User: My target is the flagellar protein FliJ from Ectothiorhodospiraceae: MTRSKRMQPVANVVHNRQQNAARVMGERQRALDDQQNRLQELNNYRDEYARRFEDGGESMAGINMRDYRLFLSRLNEAIEEQARRVELARAALEQSRGQWTATRVHSDAVNKVVERMQADERRDEDRREQKENDEFGQRPRRPHDK

My starting design is a 73-residue minibinder: MKTEEELVEEFKKQLEELMEKNGIDIDDKIKDYLEEGKRFIKLMKAVSDDEDEILFFIKMMVKMFVVDLLRSR

The predicted pose of the binder on its target:
Amino acid sequence: MTRSKRMQPVANVVHNRQQNAARVMGERQRALDDQQNRLQELNNYRDEYARRFEDGGESMAGINMRDYRLFLSRLNEAIEEQARRVELARAALEQSRGQWTATRVHSDAVNKVVERMQADERRDEDRREQKENDEFGQRPRRPHDK
Amino acid sequence: MKTEEELVEEFKKQLEELMEKNGIDIDDKIKDYLEEGKRFIKLMKAVSDDEDEILFFIKMMVKMFVVDLLRSR
Repeated sequence: MTRSKRMQPVANVVHNRQQNAARVMGERQRALDDQQNRLQELNNYRDEYARRFEDGGESMAGINMRDYRLFLSRLNEAIEEQARRVELARAALEQSRGQWTATRVHSDAVNKVVERMQADERRDEDRREQKENDEFGQRPRRPHDK
Repeated sequence: MKTEEELVEEFKKQLEELMEKNGIDIDDKIKDYLEEGKRFIKLMKAVSDDEDEILFFIKMMVKMFVVDLLRSR
């Protein structure tokens, strides 16, 4: 068995690890997008209802300024928490991107080793063929009759 | 914790009760507020694990909708 064929299981494992890292990175990207969307929706909601309250200014339905202030305070707290979740998701994506990069570098290195082994094996095969041809060329006629 | 459907039903109940207290006829306008309420509840469930917090937000949204309705009369 050639050296390059003995390396194929290693190359397969490294390739599978790269694929798995890519899948994780994609999951982390989707998670970040989702958290960013929720933050945007919370901000939009706050802005929309603040606009409605200001347009309807005085309360004739029993809403007072204390209730409105409490509502905005709680909504702002939810927005701040969601902003923290966005930053955590961003950090997780950055970490997974680093892991994916490492697997890509490793895969490239293994592929280059396999390619070098294959090139060496071809060179050794060429030498065997050339040696056989030289032996035939040296038979009964002198090598340098020119 | 209540499901999204249970929270929507709670929202609808509170909106109808407050509209009645304020002399507002329950008509086709409530459908638009129910759709907006459903979107809000979905968002609140996505961002909060605290049912009491979600119920507070629902209560305040109901009040805001009624103020809006009183001004459109």

How does it sit?

Model: Its second helix lies against target Arg38, Glu41, Leu42 and Tyr45. Its third runs past target Tyr49, Ile63, Asp67, Phe71 and Arg74. All structures and effects on binding here are computed, not measured.

User: Binder Glu36 has no steady contact, while Phe56 rests on target Leu70, Phe71 and Arg74. What's the verdict on Glu36→Arg/Phe56→Lys?

Model: Unfavourable, with weaker predicted binding. Arg36 gains a backbone hydrogen bond with target Tyr45 but sits near target Arg52, and Lys56 lies against target Arg74. Charge repulsion and lost aromatic packing may both hurt.

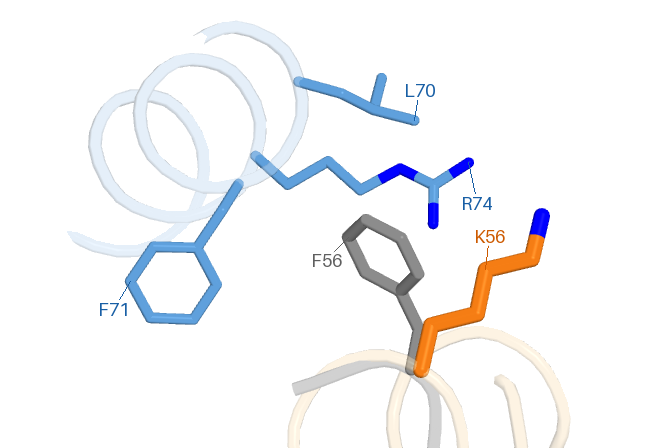
Phe56→Lys beside target Leu70, Phe71 and Arg74, with the old side chain gray, the new orange and the target blue. Dashes in these pictures mark polar contacts in a single prediction; the description keeps to bonds found in a majority of the models.

User: Lys63 touches target Ile63 and pairs with Asp67; Arg71 hydrogen-bonds to the target backbone at Asp55 and Gly56. What consequence does Lys63→Gly/Arg71→Met have?

Model: Predicted binding becomes weaker. Both replacements only graze the target, so the lost polar contacts may matter, as may glycine's tendency to loosen helices.

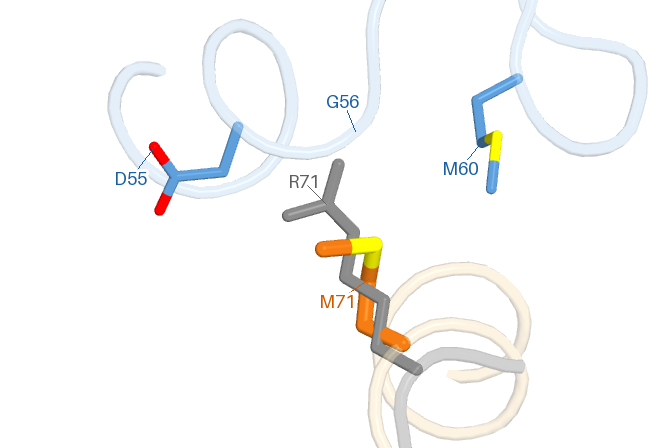
Arg71→Met near target Asp55, Gly56 and Met60, with the old binder overlaid on the new pose.

User: Binder Met60 touches target Asp67 and Phe71, and Val67 touches target Ile63. Would I regret ordering Met60→Ile/Val67→Ala?

Model: No, it improves predicted binding and becomes the baseline. Ile60 keeps both partners, Ala67 meets target Met60, and binder Phe40 reaches target Tyr49. The shorter side chains may let the helices settle closer.

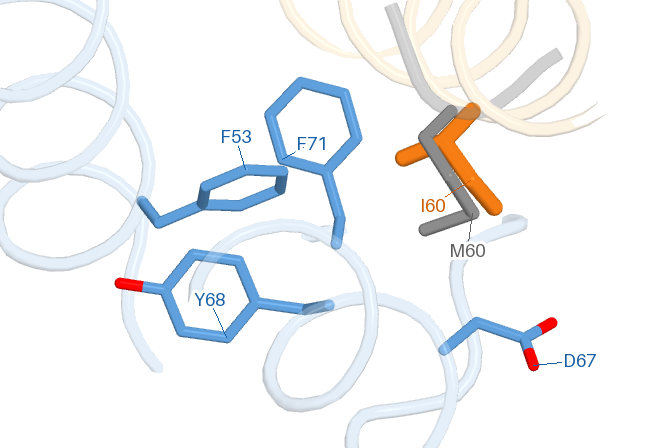
Met60→Ile among target Phe53, Asp67, Tyr68 and Phe71.

User: Leu43 spans target Arg38, Glu41, Leu42 and Tyr45, and Ile60 has those two partners. What's the verdict on Leu43→Val/Ile60→Val?

Model: Unfavourable: modelled binding weakens. Val43 loses target Arg38 and Val60 loses target Asp67, suggesting that the pair trims away too much packing.

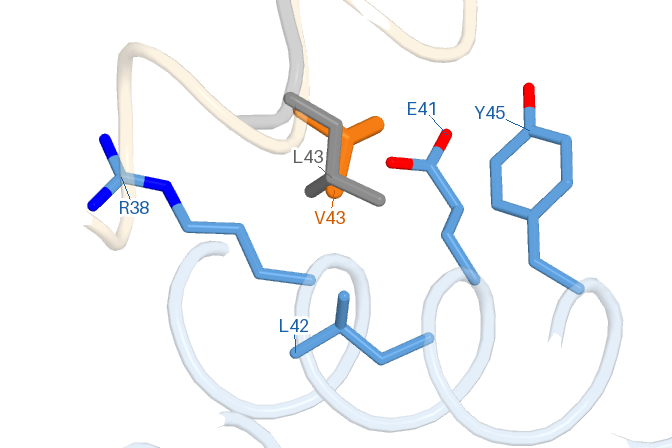
Leu43→Val against target Arg38, Glu41, Leu42 and Tyr45.

User: Glu36 now bonds with target Tyr49 and Arg52, while Met64 nestles against target Tyr49, Phe53 and Met60. What does Glu36→Asp/Met64→Lys do?

Model: Predicted binding becomes far weaker, and no reliable bound arrangement emerges. Burying lysine's charge among hydrophobic residues is a likely cause, though the shorter aspartate may contribute.

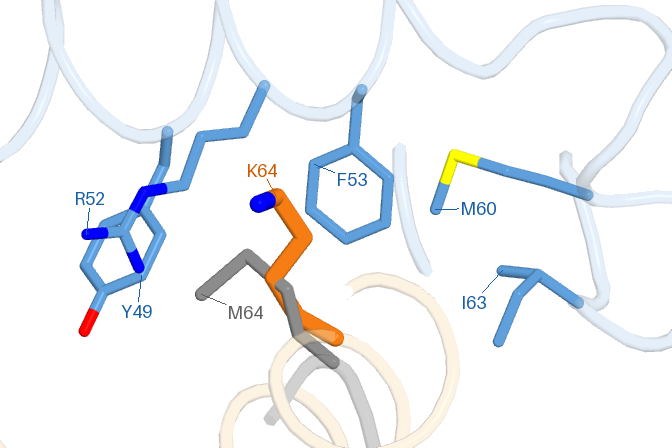
Met64→Lys near target Tyr49, Phe53 and Met60.

User: Phe57 contacts target Phe71, Arg74 and Leu75, and Met64 occupies that hydrophobic pocket. Would I regret Phe57→Leu/Met64→Phe?

Model: No, computed binding improves, and both substitutions carry forward. Leu57 keeps only target Phe71, but Phe64 adds target Arg52, Ile63, Tyr68 and Phe71 to methionine's partners. The ring probably fills the pocket better, although this step doesn't separate the two changes.

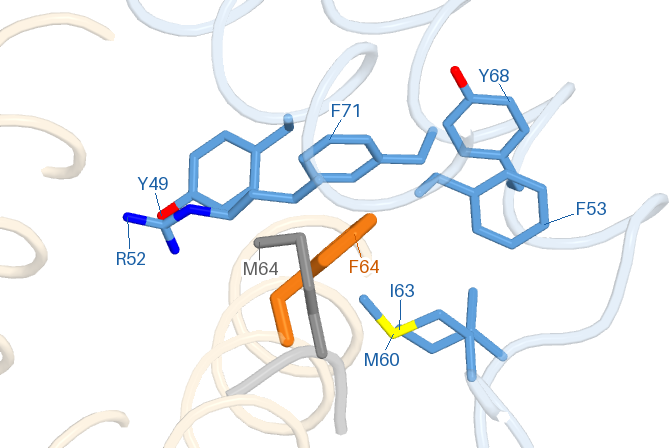
Met64→Phe among target Tyr49, Phe53, Tyr68 and Phe71.

User: With Phe64 in that pocket and Arg71 just brushing target Asp55 and Gly56, what's the verdict on Phe64→Pro/Arg71→Lys?

Model: Very unfavourable, with much weaker predicted binding and no dependable placement. Proline removes the ring and probably distorts the third helix.

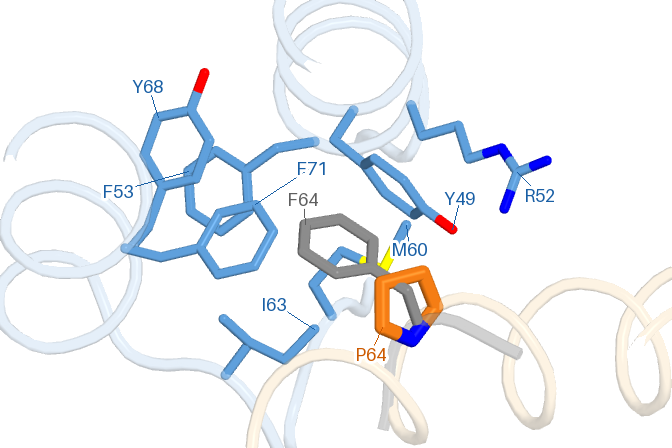
Phe64→Pro overlaid on the earlier pose, near target Tyr49, Phe53 and Phe71.

User: Glu53 leans on target Arg74, near the like-charged Glu77, and Arg71 is still peripheral. What follows from Glu53→Pro/Arg71→Ala?

Model: Predicted binding is essentially unchanged, so the baseline stays. Pro53 skims target Arg74 and Ala71 skims target Ser59. Neither old side chain seems essential, and proline may be tolerated near the helix's start.

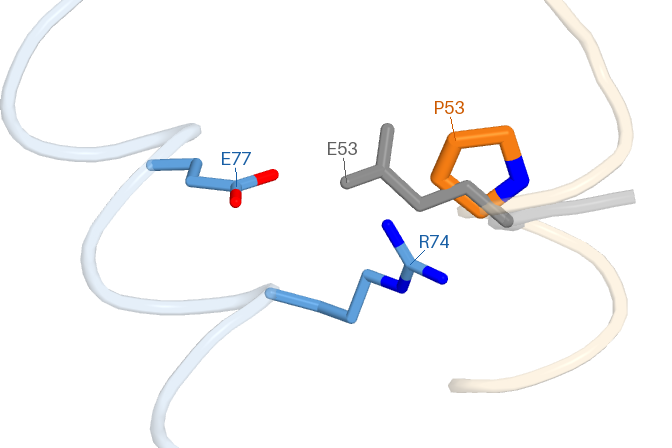
Glu53→Pro beside target Arg74 and Glu77.

User: Leu43 covers the target from Arg38 to Tyr45, and Phe64 fills the pocket. Is Leu43→Val/Phe64→Val an order I'd regret?

Model: Probably; predicted binding gets far worse, with no trustworthy pose. Valine is hydrophobic but presumably too short to replace the ring, and shortening Leu43 may compound that.

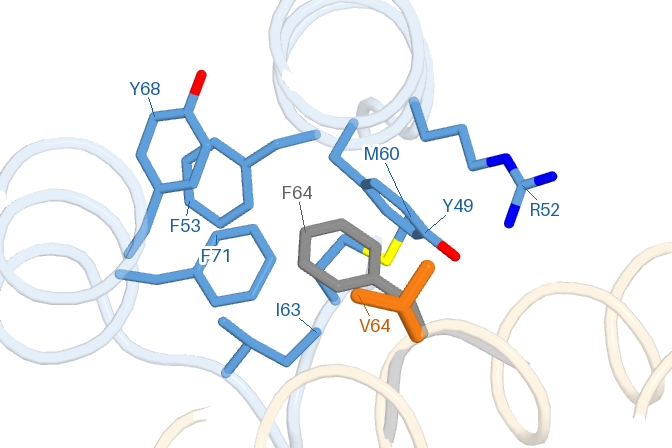
Phe64→Val overlaid on the earlier pose, near target Tyr49, Phe53 and Phe71.

User: Met44 touches target Ala78, and Glu53 lies by target Arg74 and Glu77. What's the verdict on Met44→Glu/Glu53→Lys?

Model: Unfavourable, with weaker binding expected. Lys53 gains a salt bridge to target Glu77, but Glu44 hardly reaches target Leu75 and Ala78. Placing a charge by that nonpolar patch may outweigh the new bridge.

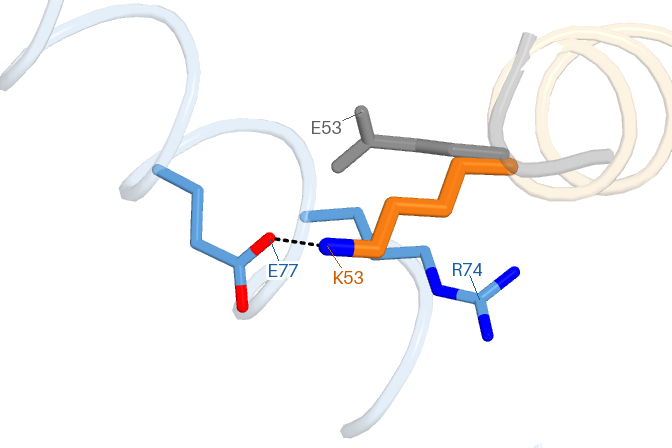
Glu53→Lys beside target Arg74 and Glu77.

User: Arg39 forms a salt bridge with target Glu41, and Phe64 sits among the target's aromatics. What consequence does Arg39→Tyr/Phe64→Ile have?

Model: Modelled binding becomes far weaker, leaving no convincing complex. Tyrosine cannot keep the bridge, and branched isoleucine probably fills the pocket poorly.

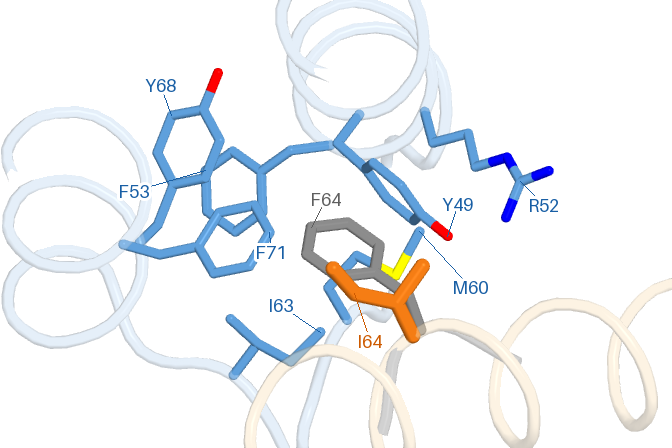
Phe64→Ile overlaid on the earlier pose, near target Tyr49, Phe53 and Phe71.

User: Glu36 engages target Tyr45, Tyr49 and Arg52; Ile60 touches target Asp67 and Phe71. Would I regret Glu36→Asn/Ile60→Thr?

Model: Not really; predicted binding is about the same, and the baseline stands. Asn36 retains only target Tyr45, and Thr60 only target Phe71. A new salt bridge from binder Asp68 to target Arg52 may compensate.

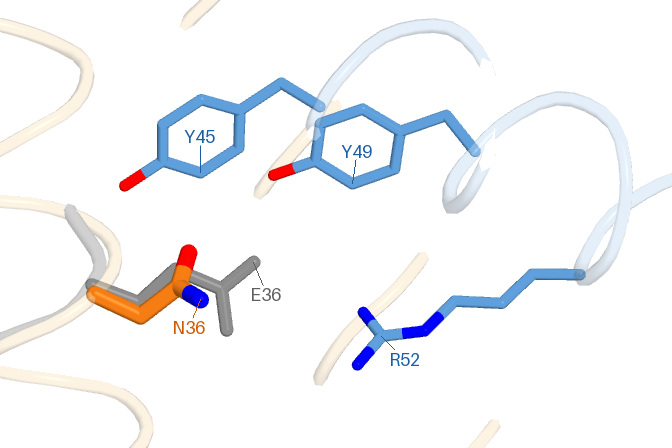
Glu36→Asn near target Tyr45, Tyr49 and Arg52.

User: Ala46 has a backbone hydrogen bond with target Arg85, and Lys63 touches target Ile63. What's the verdict on Ala46→Gly/Lys63→Arg?

Model: Neutral. Computed binding hardly moves, and neither is kept. Both contacts persist, and Arg63 adds a salt bridge to target Asp67, perhaps too exposed to help much.

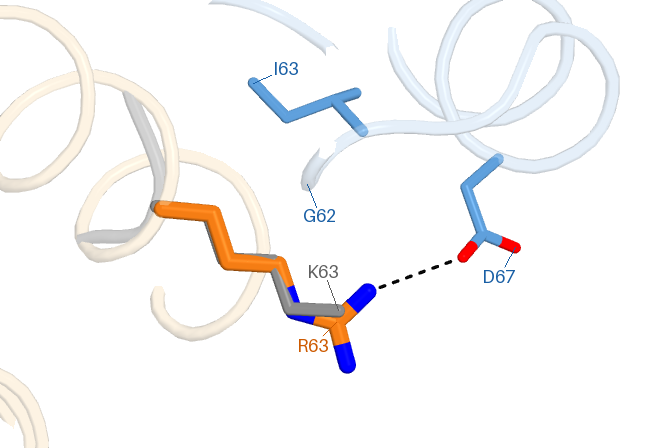
Lys63→Arg near target Gly62, Ile63 and Asp67.

User: Ala46 has that same bond, and Leu57 touches target Phe71. What does Ala46→Gly/Leu57→Phe do?

Model: Predicted binding becomes weaker. Gly46 adds a backbone bond with target Arg38, and Phe57 regains target Arg74 and Leu75, but the binder's second helix loses contact with target Leu75 and Ala78. Since Gly46 was tolerated in the previous step, crowding by the ring seems the likelier cause.

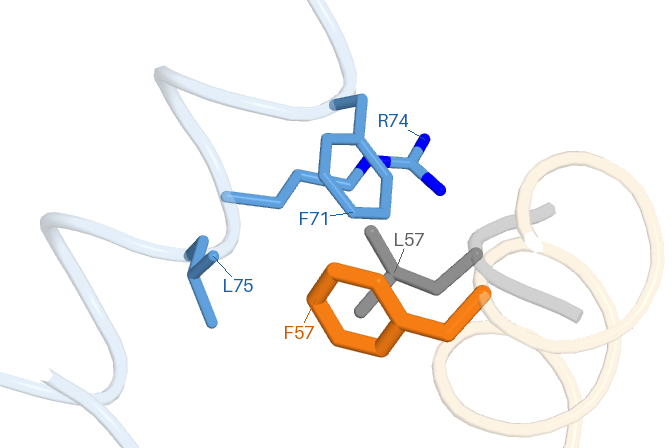
Leu57→Phe against target Phe71, Arg74 and Leu75.

User: Glu36 still engages target Tyr45, Tyr49 and Arg52, while Arg71 grazes target Asp55 and Gly56. Would I regret Glu36→Trp/Arg71→His?

Model: Probably; modelled binding gets much worse. Trp36 keeps target Tyr45 and reaches Glu48 but drops the other two partners, while His71 merely brushes target Met60. Binder Leu43 and Phe56 also lose packing, so the bulky indole may unseat the helices.

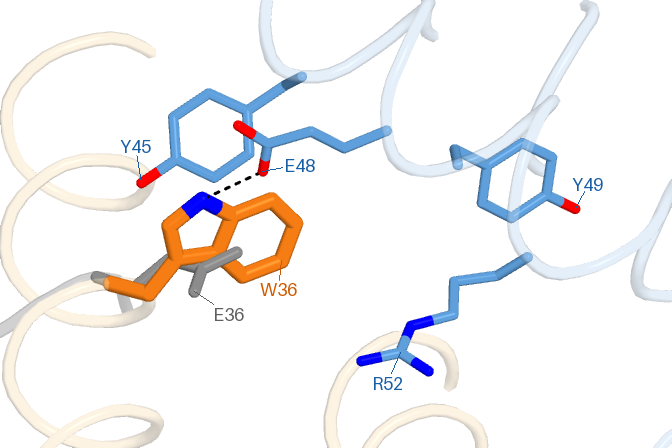
Glu36→Trp near target Tyr45, Glu48, Tyr49 and Arg52.

User: Phe40 contacts target Tyr45 and Leu75, and Phe65 rests on target Tyr49. What's the verdict on Phe40→Leu/Phe65→Leu?

Model: Favourable: predicted binding improves, giving a new baseline. Leu40 keeps target Tyr45, while Leu65 only skims target Tyr49 and Arg52. Binder Arg39, Val47 and Asp68 gain contacts with target Tyr45, Arg85 and Arg52 respectively, suggesting that less bulk lets the helices seat better.

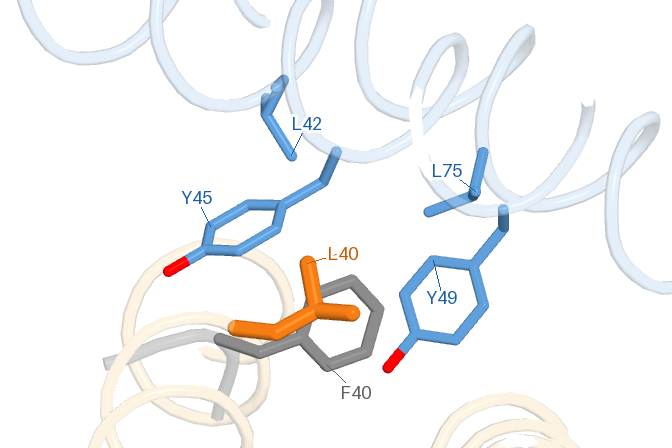
Phe40→Leu among target Leu42, Tyr45, Tyr49 and Leu75.

User: Which design is best overall?

Model: The one carrying Phe40→Leu/Phe57→Leu/Met60→Ile/Met64→Phe/Phe65→Leu/Val67→Ala, which has a confidently modelled interface and far better predicted binding than the start: MKTEEELVEEFKKQLEELMEKNGIDIDDKIKDYLEEGKRLIKLMKAVSDDEDEILFLIKIMVKFLVADLLRSR

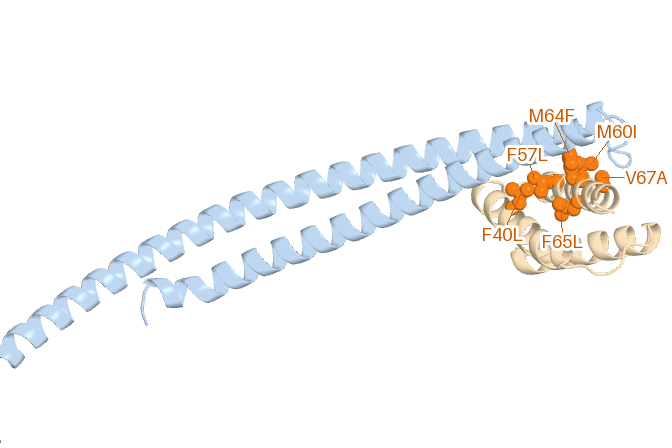
The final complex, with the target pale blue, the binder pale orange and the changed side chains as orange spheres.

User: What does this target want from a binder?

Model: The predictions favour phenylalanine at binder position 64, in the pocket lined by target Tyr49, Phe53, Tyr68 and Phe71. Around it they favour aliphatic side chains on the binder (Leu40, Leu43, Met44, Leu57, Ile60 and a small Ala67), with Phe56 kept against target Phe71. At the edges, binder Glu36 and Asp68 pair with target Arg52, and Arg39 with target Glu41, while binder positions 53 and 71 look more forgiving.

They disfavour lysine, proline, valine or isoleucine at binder position 64, charges at 44 and 56, valine at 43, and extra bulk at 36 or 57. Because every step changed two residues, these preferences for single positions remain inferences.